A tyrosine at the end of a helix, with two phenylalanines and a tryptophan nearby, gave a strongly aromatic character to the site studied on the bacterial hydroxyacylglutathione hydrolase GloC. A 74-residue minibinder directed at this site was mutated stepwise, and each mutant was compared with the best design so far, called the reference. All structures and binding outcomes described here were predicted computationally, and none was measured.

Target sequence: MPVLVKGVVVSPFQSNCYLVVCPTTREAIVVDPGDEAPRILEMIDAHGVTVKAIVATHGHLDHVLAVSPLKAATGAPFLMPEGDWELAAHAHEMAGFYGWQADPVPSPDAFLHEGDTVAVGALTLSVLSVPGHTPDHIALYLSEPPGHLFCGDVLFAGSVGRTDLPGGDWATLQRSLQRLMALPDETIVYPGHGPKTTIGRERMTNPFLAR

Starting binder sequence: SEAERLERRRREEAAEVYEIVRKVVAEAKAKGREPDVEFAVQDMLERLLPDPLAPEELRRLVDEYSRRIRAELQ

Folding the sequences together gives this model.
Amino acid sequence: MPVLVKGVVVSPFQSNCYLVVCPTTREAIVVDPGDEAPRILEMIDAHGVTVKAIVATHGHLDHVLAVSPLKAATGAPFLMPEGDWELAAHAHEMAGFYGWQADPVPSPDAFLHEGDTVAVGALTLSVLSVPGHTPDHIALYLSEPPGHLFCGDVLFAGSVGRTDLPGGDWATLQRSLQRLMALPDETIVYPGHGPKTTIGRERMTNPFLAR
Amino acid sequence: SEAERLERRRREEAAEVYEIVRKVVAEAKAKGREPDVEFAVQDMLERLLPDPLAPEELRRLVDEYSRRIRAELQ
């Protein structure tokens, strides 16, 4: 059965927050709730879904700052990659440098590792380790045709994640990108910023990947 | 020329980042908070620009944008 994916662009960083829905069960997860919890909750309410998990692909502030208020509103557990928790734990302090007031990101209810799965009703997303932008960045992959990849800040339409922030590493990101390029061409890519794309398009045209 | 188009686009991208940072700082100050303007400018330039800046150019833009923001929002 098809998955329903909805997105909202939040924060001055213009990060994508995704709602991933199993239409059959009306269960959902929220991916990368970066800011503006009221707007994210409006999206949830508009689709009449039960949120079963809040997942962060990585620990940068623009993907995690709404976790606390969303967890309070939905009761859903918070999941993220273990090696990125140090970044997320300090996200509210980073927001403080901008003069924002933000709740601390709560400790995750569980950590996600390579090979773990996240259920969305009758659907199952696989956790892929894709470090390089951050030390323990993950992606969520649903193989249900055409394929759906939630890759945070690893791959963008026409670009890739930067690696010059603390914890970044270009050689590591290159290996992660090559792993993602092995996915089927039709796989829809839902990046942390900017428009969606496909693996096939990026393999052919992305300047950081095409040779 | 393509070189002239690229340089113009880079200037436009940096100017877009400036306006985002200025708005963020202005909102924080309106709420009685004191953002770290240099940090905010540098962090947003590093995060929002599609291509990384050379270190000297980054330092120059951080200095320029921080001075402009402080002058505007006194």
């Amino acid at each position: 059965m098809p998955v329903l994916v909805k997105g909202v662009v939040v924060s001055p960083f213009q990060s994508n927050c995704y709602l991933v829905v199993c239409p059959t069960t009306r269960e959902a997860i929220v991916v990368d709730p970066g800011d503006e919890a009221p707007r994210i909750l409006e999206m949830i309410d508009a689709h009449g879904v039960t949120v079963k998990a809040i997942v962060a692909t990585h620990g940068h502030l623009d993907h995690v700052l709404a976790v606390s208020p969303l967890k309070a509103a939905t009761g859903a557990p918070f999941l993220m990659p273990e090696g990125d928790w140090e970044l997320a734990a300090h996200a509210h302090e980073m927001a403080g440098f901008y003069g924002w007031q933000a709740d601390p990101v709560p400790s995750p209810d569980a950590f996600l590792h390579e090979g773990d799965t996240v259920a969305v009703g009758a659907l199952t997303l696989s956790v892929l380790s894709v470090p390089g932008h951050t030390p323990d960045h993950i992606a969520l992959y649903l193989s249900e045709p055409p394929g759906h990849l939630f890759c945070g800040d690893v791959l963008f339409a026409g670009s890739v994640g930067r690696t010059d922030l603390p914890g970044g590493d270009w050689a590591t990101l290159q290996r992660s990108l090559q792993r993602l390029m092995a996915l089927p061409d039709e796989t829809i890519v839902y990046p942390g910023h900017g428009p969606k794309t496909t693996i096939g398009r990026e393999r052919m045209t992305n300047p950081f990947l095409a040779r | 020329s393509e070189a002239e188009r690229l340089e113009r686009r880079r200037r436009e991208e940096a100017a877009e980042v400036y306006e985002i940072v200025r708005k963020v700082v202005a909102e924080a100050k309106a709420k009685g908070r004191e953002p770290d303007v240099e940090f905010a400018v540098q962090d947003m330039l590093e995060r929002l620009l599609p291509d990384p800046l050379a270190p000297e150019e980054l330092r120059r833009l951080v200095d320029e944008y921080s001075r402009r923001i402080r002058a505007e929002l006194q």

In the starting model, the binder's first helix lay against Pro12, Tyr98, Gly99 and Trp100 of the target, and the following loop met the target's Phe97, Tyr98, Gly99 and Gln101. The binder's second helix ran from the target's helical residues Met94, Phe97 and Tyr98, past Phe13, to a loop bearing Arg162, Asp164 and Leu165. All mutations below were made in the binder.

Ala40Lys, in the second helix, lowered predicted affinity. The alanine had rested against the target's Tyr98, whereas the lysine mutant could not be placed on the target with confidence. A long, charged side chain was probably hard to accommodate so close to the aromatic ring, and the starting design remained the reference.

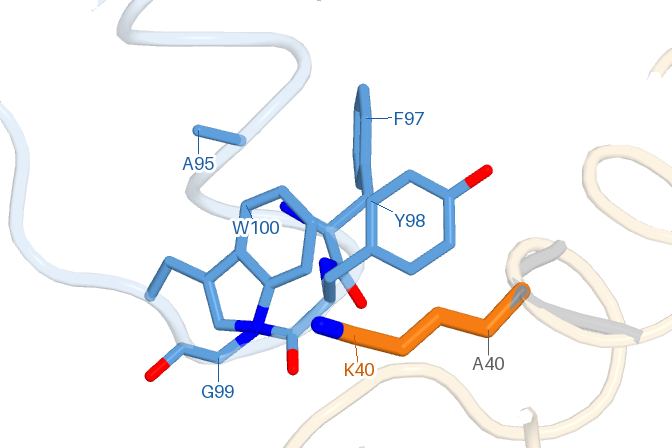
Ala40Lys, laid onto the earlier design's pose near target Phe97, Tyr98 and Trp100, with the old side chain in gray, the new one in orange and target residues in blue. Each close-up shows one of several predicted models, with close polar atoms joined by dashes; the description keeps to bonds found in a majority of the models.

Pro52Gln, in the loop after the second helix, was predicted to be beneficial. The proline had only grazed the target's Asp164, but the glutamine packed against it, and the backbone of binder Leu49 gained a hydrogen bond to target Arg162. A longer, neutral polar side chain plausibly suited this charged surface, and removing the proline may also have let the loop adjust. The mutant became the reference.

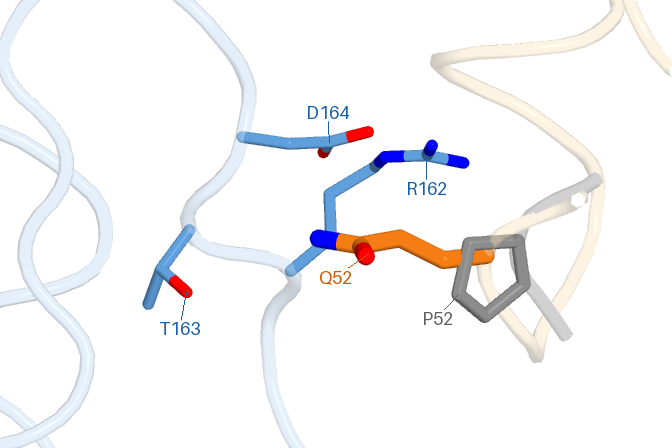
Pro52Gln beside target Arg162, Thr163 and Asp164.

With Ala40Val, the modelled interface improved, and the mutation was carried forward. Valine packed on the target's Tyr98 as alanine had, while binder Met44 gained a contact with target Pro12 and the Leu49 hydrogen bond was lost. Unlike lysine, valine added compact nonpolar bulk, which may have filled the space beside the ring more completely.

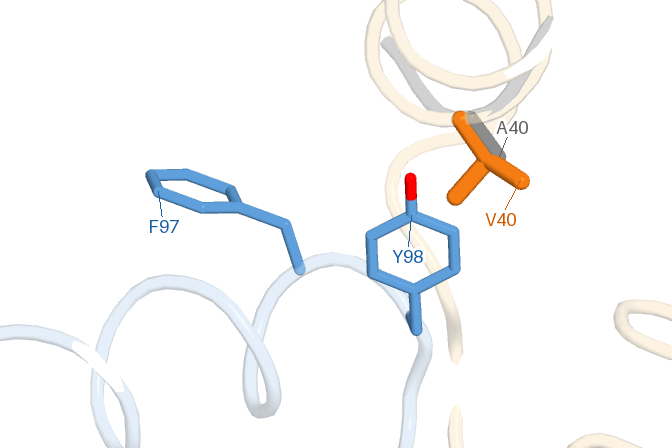
Ala40Val next to target Phe97 and Tyr98.

Asp43Ser caused a large fall in predicted affinity and was discarded. The aspartate, in the second helix, had both packed against the target's Tyr98 and formed a hydrogen bond with it; with serine, no reliable binding pose emerged. A carboxylate is a good acceptor for a tyrosine hydroxyl, and the shorter, uncharged serine was probably unable to take over that role.

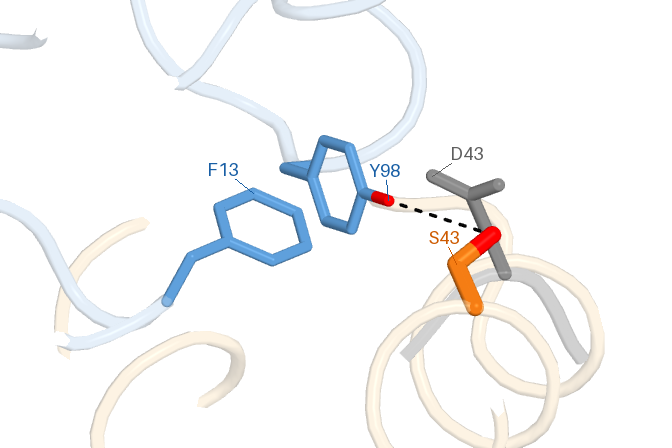
Asp43Ser with target Phe13 and Tyr98.

The Arg47Thr mutant was predicted to bind much more weakly than the reference. From the second helix, the arginine had lain against Phe13 and Leu165 of the target and formed a salt bridge with its Asp62. The threonine mutant had no dependable placement. Arginine offers a long aliphatic stem and a charged tip, and a short, branched residue presumably replaced neither.

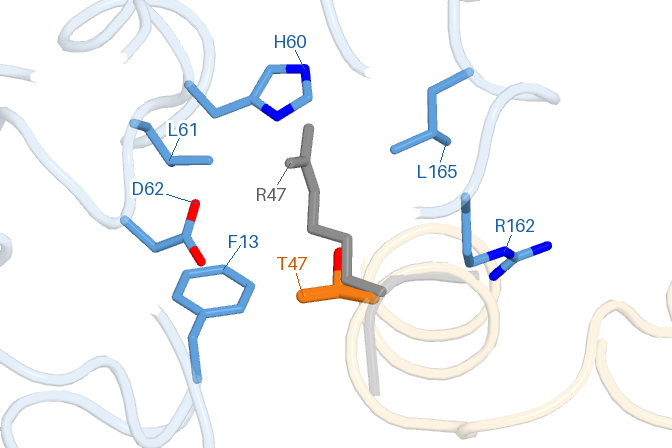
Arg47Thr, laid onto the earlier design's pose, among target residues including Phe13, Asp62 and Leu165.

Ala28Ile, in the first helix, was predicted to be strongly deleterious. The alanine had sat against the target's Gly99, and the mutant's position on the target was uncertain. Because glycine has no side chain, a helix can approach its backbone closely, and isoleucine was probably too bulky for that approach.

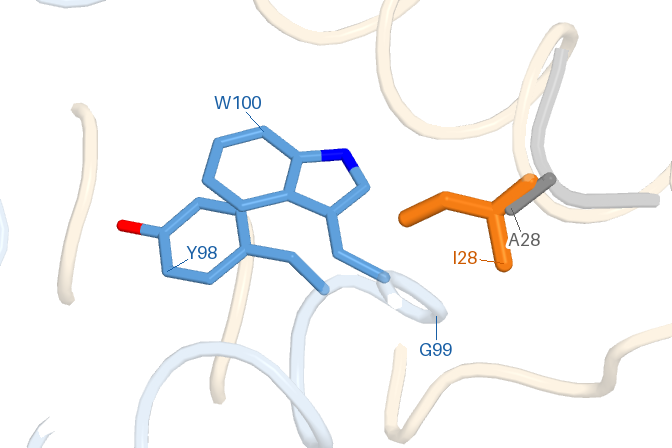
Ala28Ile, laid onto the earlier design's pose, facing target Tyr98, Gly99 and Trp100.

Under Phe39Gly, the modelled interface deteriorated sharply. The phenylalanine, early in the second helix, had covered Met94, Phe97 and Tyr98 of the target, and no confident complex was obtained without it. Glycine removed all of this hydrophobic packing and is also a poor helix former, so either effect could have contributed.

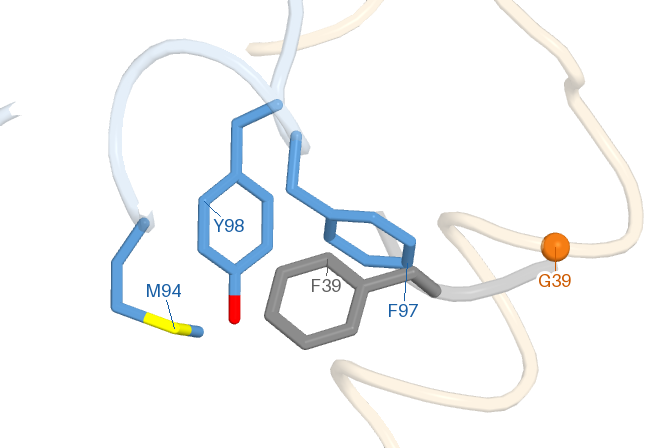
Phe39Gly opposite target Met94, Phe97 and Tyr98.

Arg33Lys, in the loop between the first two helices, was predicted to be neutral, and the reference was retained. The arginine had packed on the target's Gly99 and Gln101, with hydrogen bonds to the backbone of the former and to the latter. Lysine preserved the packing but neither bond, and binder Phe39 lost its contact with target Tyr98. The result suggested that these hydrogen bonds were dispensable, at least when a long, basic side chain remained.

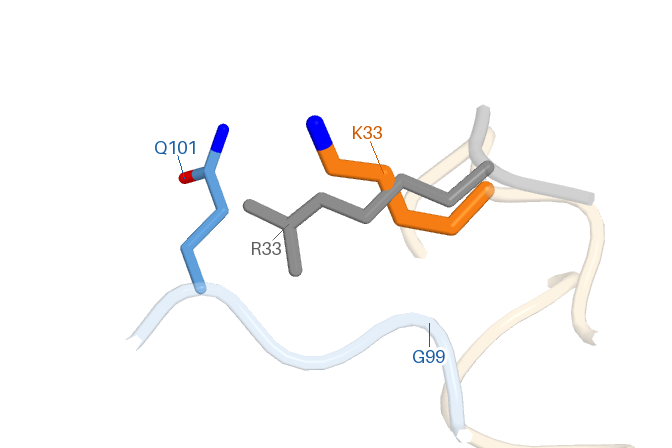
Arg33Lys alongside target Gly99 and Gln101.

The double mutant Ile20Glu/Gln52Glu was predicted to bind more weakly and was not kept. In the first helix, Ile20 had packed on the target's Pro12, whereas glutamate made no stable contact. Glu52 still touched the target's Asp164 but now placed one negative charge near another, and binder Met44 lost its contact with target Phe13. Lost nonpolar packing and charge repulsion were both plausible causes, and this mutant could not separate them.

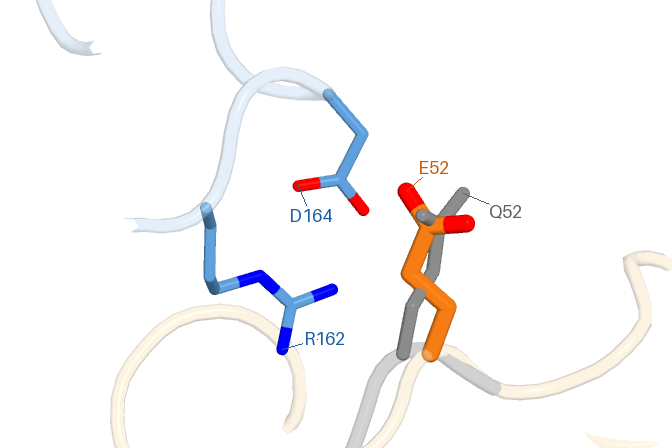
Gln52Glu, one of the two mutations, near target Arg162 and Asp164.

Predicted affinity rose with Glu46Val, in the second helix, and this mutant became the reference. The glutamate had packed on the target's Arg162 and Leu165. Valine kept only the Leu165 packing, but the hydrogen bond from its backbone to Arg162 persisted, and the one between binder Leu49 and Arg162 returned. A small hydrophobic residue probably suited the leucine better. It also removed a carboxylate that had lain close to the target's Asp164 in the starting model.

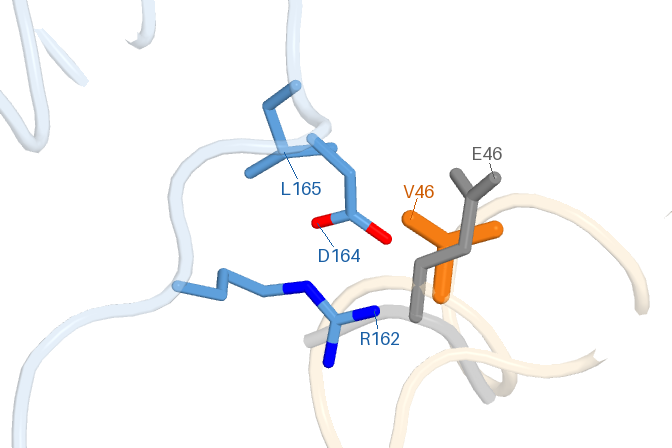
Glu46Val with target Arg162, Asp164 and Leu165.

Together, Arg33Glu and Asp36Lys produced a large drop in predicted affinity. In the reference, these loop residues had engaged the target at two points: Arg33 at Gly99 and Gln101, and Asp36 at Phe97, through packing and a hydrogen bond between the two backbones. The mutant could not be positioned reliably. A backbone bond needs no particular side chain, but reversing two charges may have altered the loop that presented it. Neither mutation could be blamed individually.

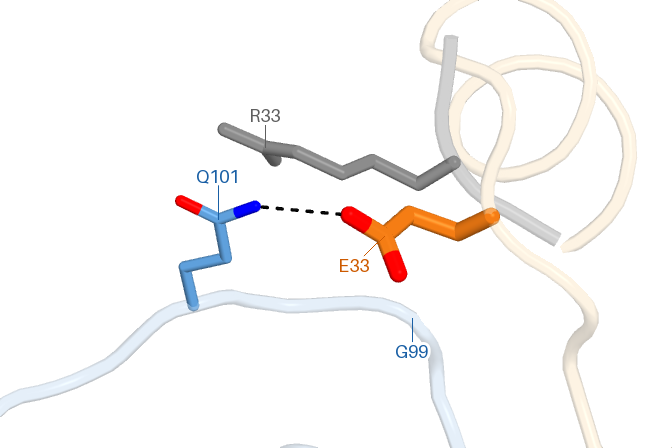
Arg33Glu, one of the two mutations, beside target Gly99 and Gln101.

The reversion Val40Ala was predicted to be strongly deleterious. Alanine still packed on the target's Tyr98, and binder Val24 even gained a contact with that residue. The direction agreed with the earlier preference for valine, perhaps reflecting better filling of space, but the contacts did not explain the size of the loss. Valine stayed in the reference.

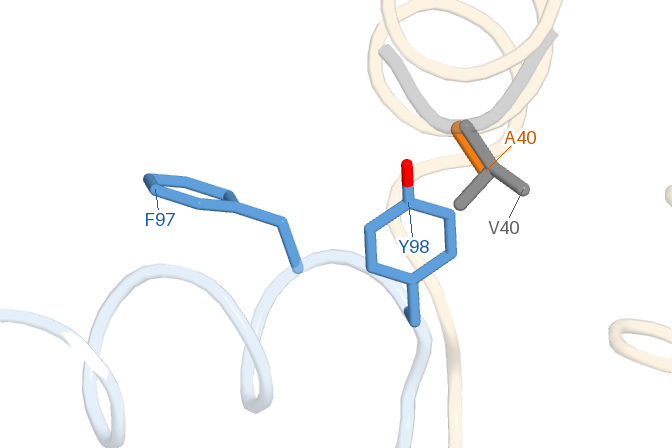
Val40Ala next to target Phe97 and Tyr98.

When Val40Ala was combined with Met44Phe, the mutant was predicted to bind more tightly, and both mutations were carried forward. In the second helix, Met44 had contacted the target's Pro12, Phe13 and Tyr98; phenylalanine kept all three and also reached Trp100. Ala40 now hardly met Tyr98, and binder Arg33 no longer packed on target Gly99. Since Val40Ala alone had been unfavorable, the gain pointed to Phe44, whose ring probably fitted this aromatic cluster better than methionine. Alanine may have made room for it, but Phe44 was never tested with Val40.

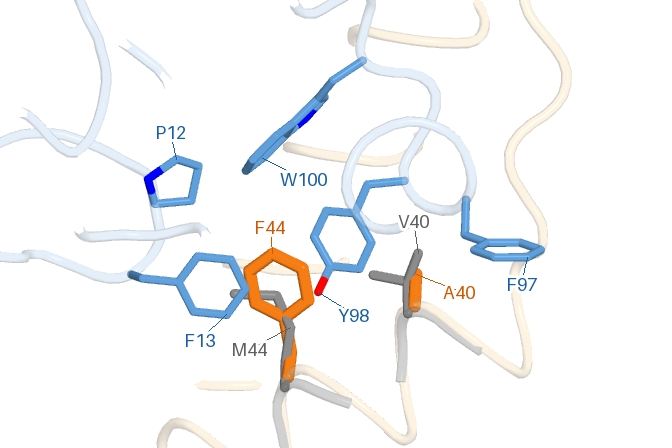
Met44Phe and Val40Ala among target Pro12, Phe13, Phe97, Tyr98 and Trp100.

Predicted affinity fell with Arg47Gln, so arginine was retained. Glutamine kept the contact with the target's Phe13 and formed a hydrogen bond to its His193, but no longer packed on its Leu165. Elsewhere in the binder, Val46 shifted its packing from target Leu165 to Arg162, Gln52 lost target Asp164, and Arg33 regained target Gly99. The new hydrogen bond apparently did not compensate for the reduced packing and the missing positive charge.

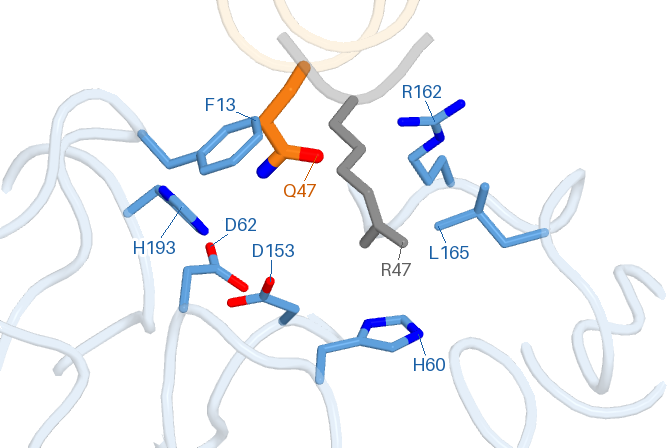
Arg47Gln among target residues including Phe13, Leu165 and His193.

Val46Tyr made the modelled interface deteriorate markedly. The tyrosine spread over the target's Arg162, Asp164 and Leu165, but the hydrogen bonds to Arg162 from the binder backbone at positions 46 and 49 both disappeared. Binder Arg47 lost its packing on Leu165, although it formed a salt bridge with target Asp62. The large ring probably displaced this end of the helix, so that wider side-chain contact came at the expense of backbone hydrogen bonding.

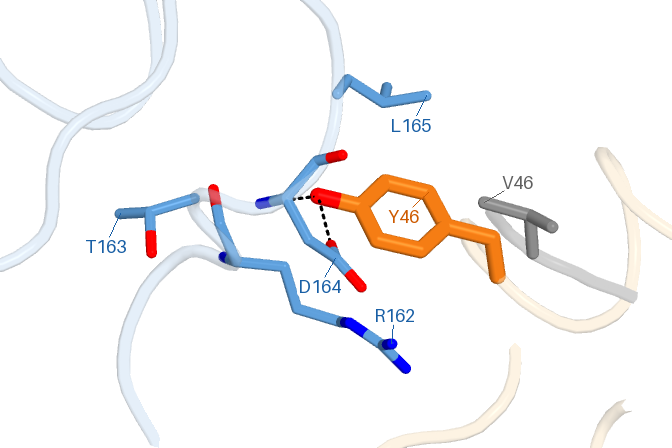
Val46Tyr against target Arg162, Asp164 and Leu165.

For Arg47Tyr, a large decrease in affinity was predicted. Tyrosine packed on the target's Phe13 and Leu165 just as arginine had, yet binder Val46 lost its contact with Leu165 and binder Leu49 lost its bond to target Arg162. Touching the same partners was evidently insufficient. Taken with the threonine and glutamine mutants, this suggested a need for arginine's combination of length, flexibility and charge, although its salt bridge to Asp62 appeared in only some models.

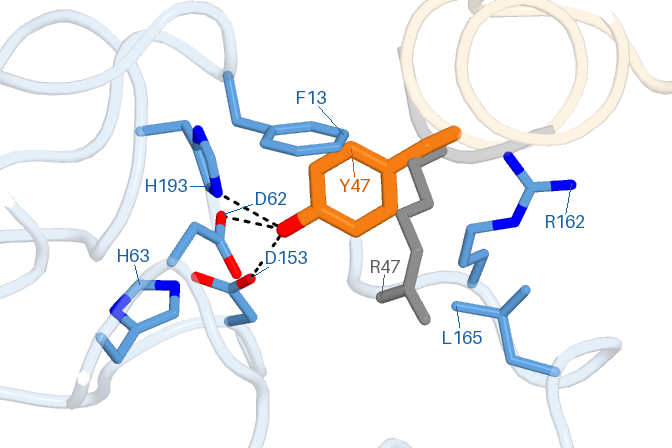
Arg47Tyr among target residues including Phe13, Asp62, Arg162 and Leu165.

The Ile20Tyr mutant was predicted to bind far more weakly and was not adopted. Isoleucine had made a simple nonpolar contact with the target's Pro12, whereas the tyrosine mutant yielded no trustworthy pose. Aromatic rings often stack well on proline, but here a larger side chain with a polar tip probably did not fit.

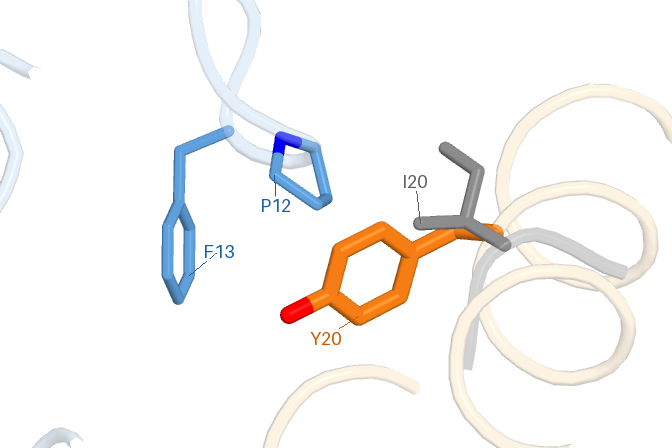
Ile20Tyr, laid onto the earlier design's pose, near target Pro12 and Phe13.

The best design overall was therefore the reference established by Val40Ala/Met44Phe. It differed from the start by Met44Phe, Glu46Val and Pro52Gln, with position 40 back at alanine. Its interface was modelled with confidence, and it was predicted to bind much more tightly than the starting design.

Final binder sequence: SEAERLERRRREEAAEVYEIVRKVVAEAKAKGREPDVEFAVQDFLVRLLPDQLAPEELRRLVDEYSRRIRAELQ

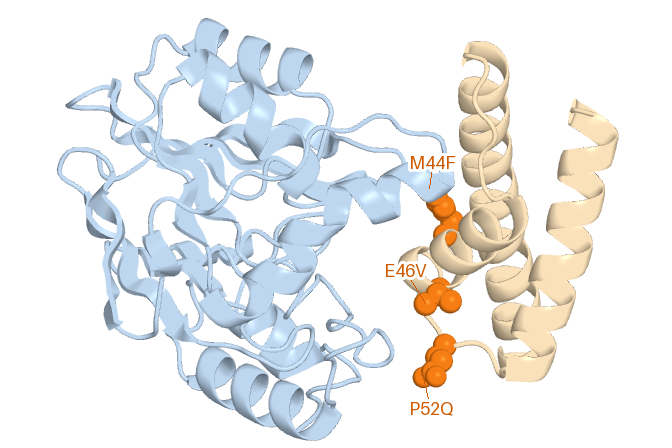
The final complex, with the target in pale blue, the binder in pale orange and the side chains that differ from the start as orange spheres.

Overall, the predictions favored a binder that surrounded the target's Tyr98 with aromatic packing and a carboxylate partner. Binder Phe39 covered the target's Met94 and Phe97 as well as the tyrosine, Phe44 extended to its Pro12, Phe13 and Trp100, and Asp43 supplied the hydrogen bond. Around this core, the models preferred compact nonpolar residues in the binder: isoleucine at 20 against target Pro12, alanine at 28 against target Gly99, and at 40 either valine alongside Met44 or alanine alongside Phe44. Binder position 33 accepted arginine or lysine. Toward the target's Arg162, Asp164 and Leu165, the favored binder residues were valine at 46, arginine at 47 and neutral glutamine at 52, with the backbone at 46 and 49 free to bond to Arg162.

The predictions argued against shortening binder residues 39 or 43, adding bulk at 20 or 28, placing tyrosine at 46 or lysine at 40, and replacing Arg47. Paired acidic substitutions at 20 and 52 and paired charge reversals at 33 and 36 were also disfavored, although their individual effects remained unresolved.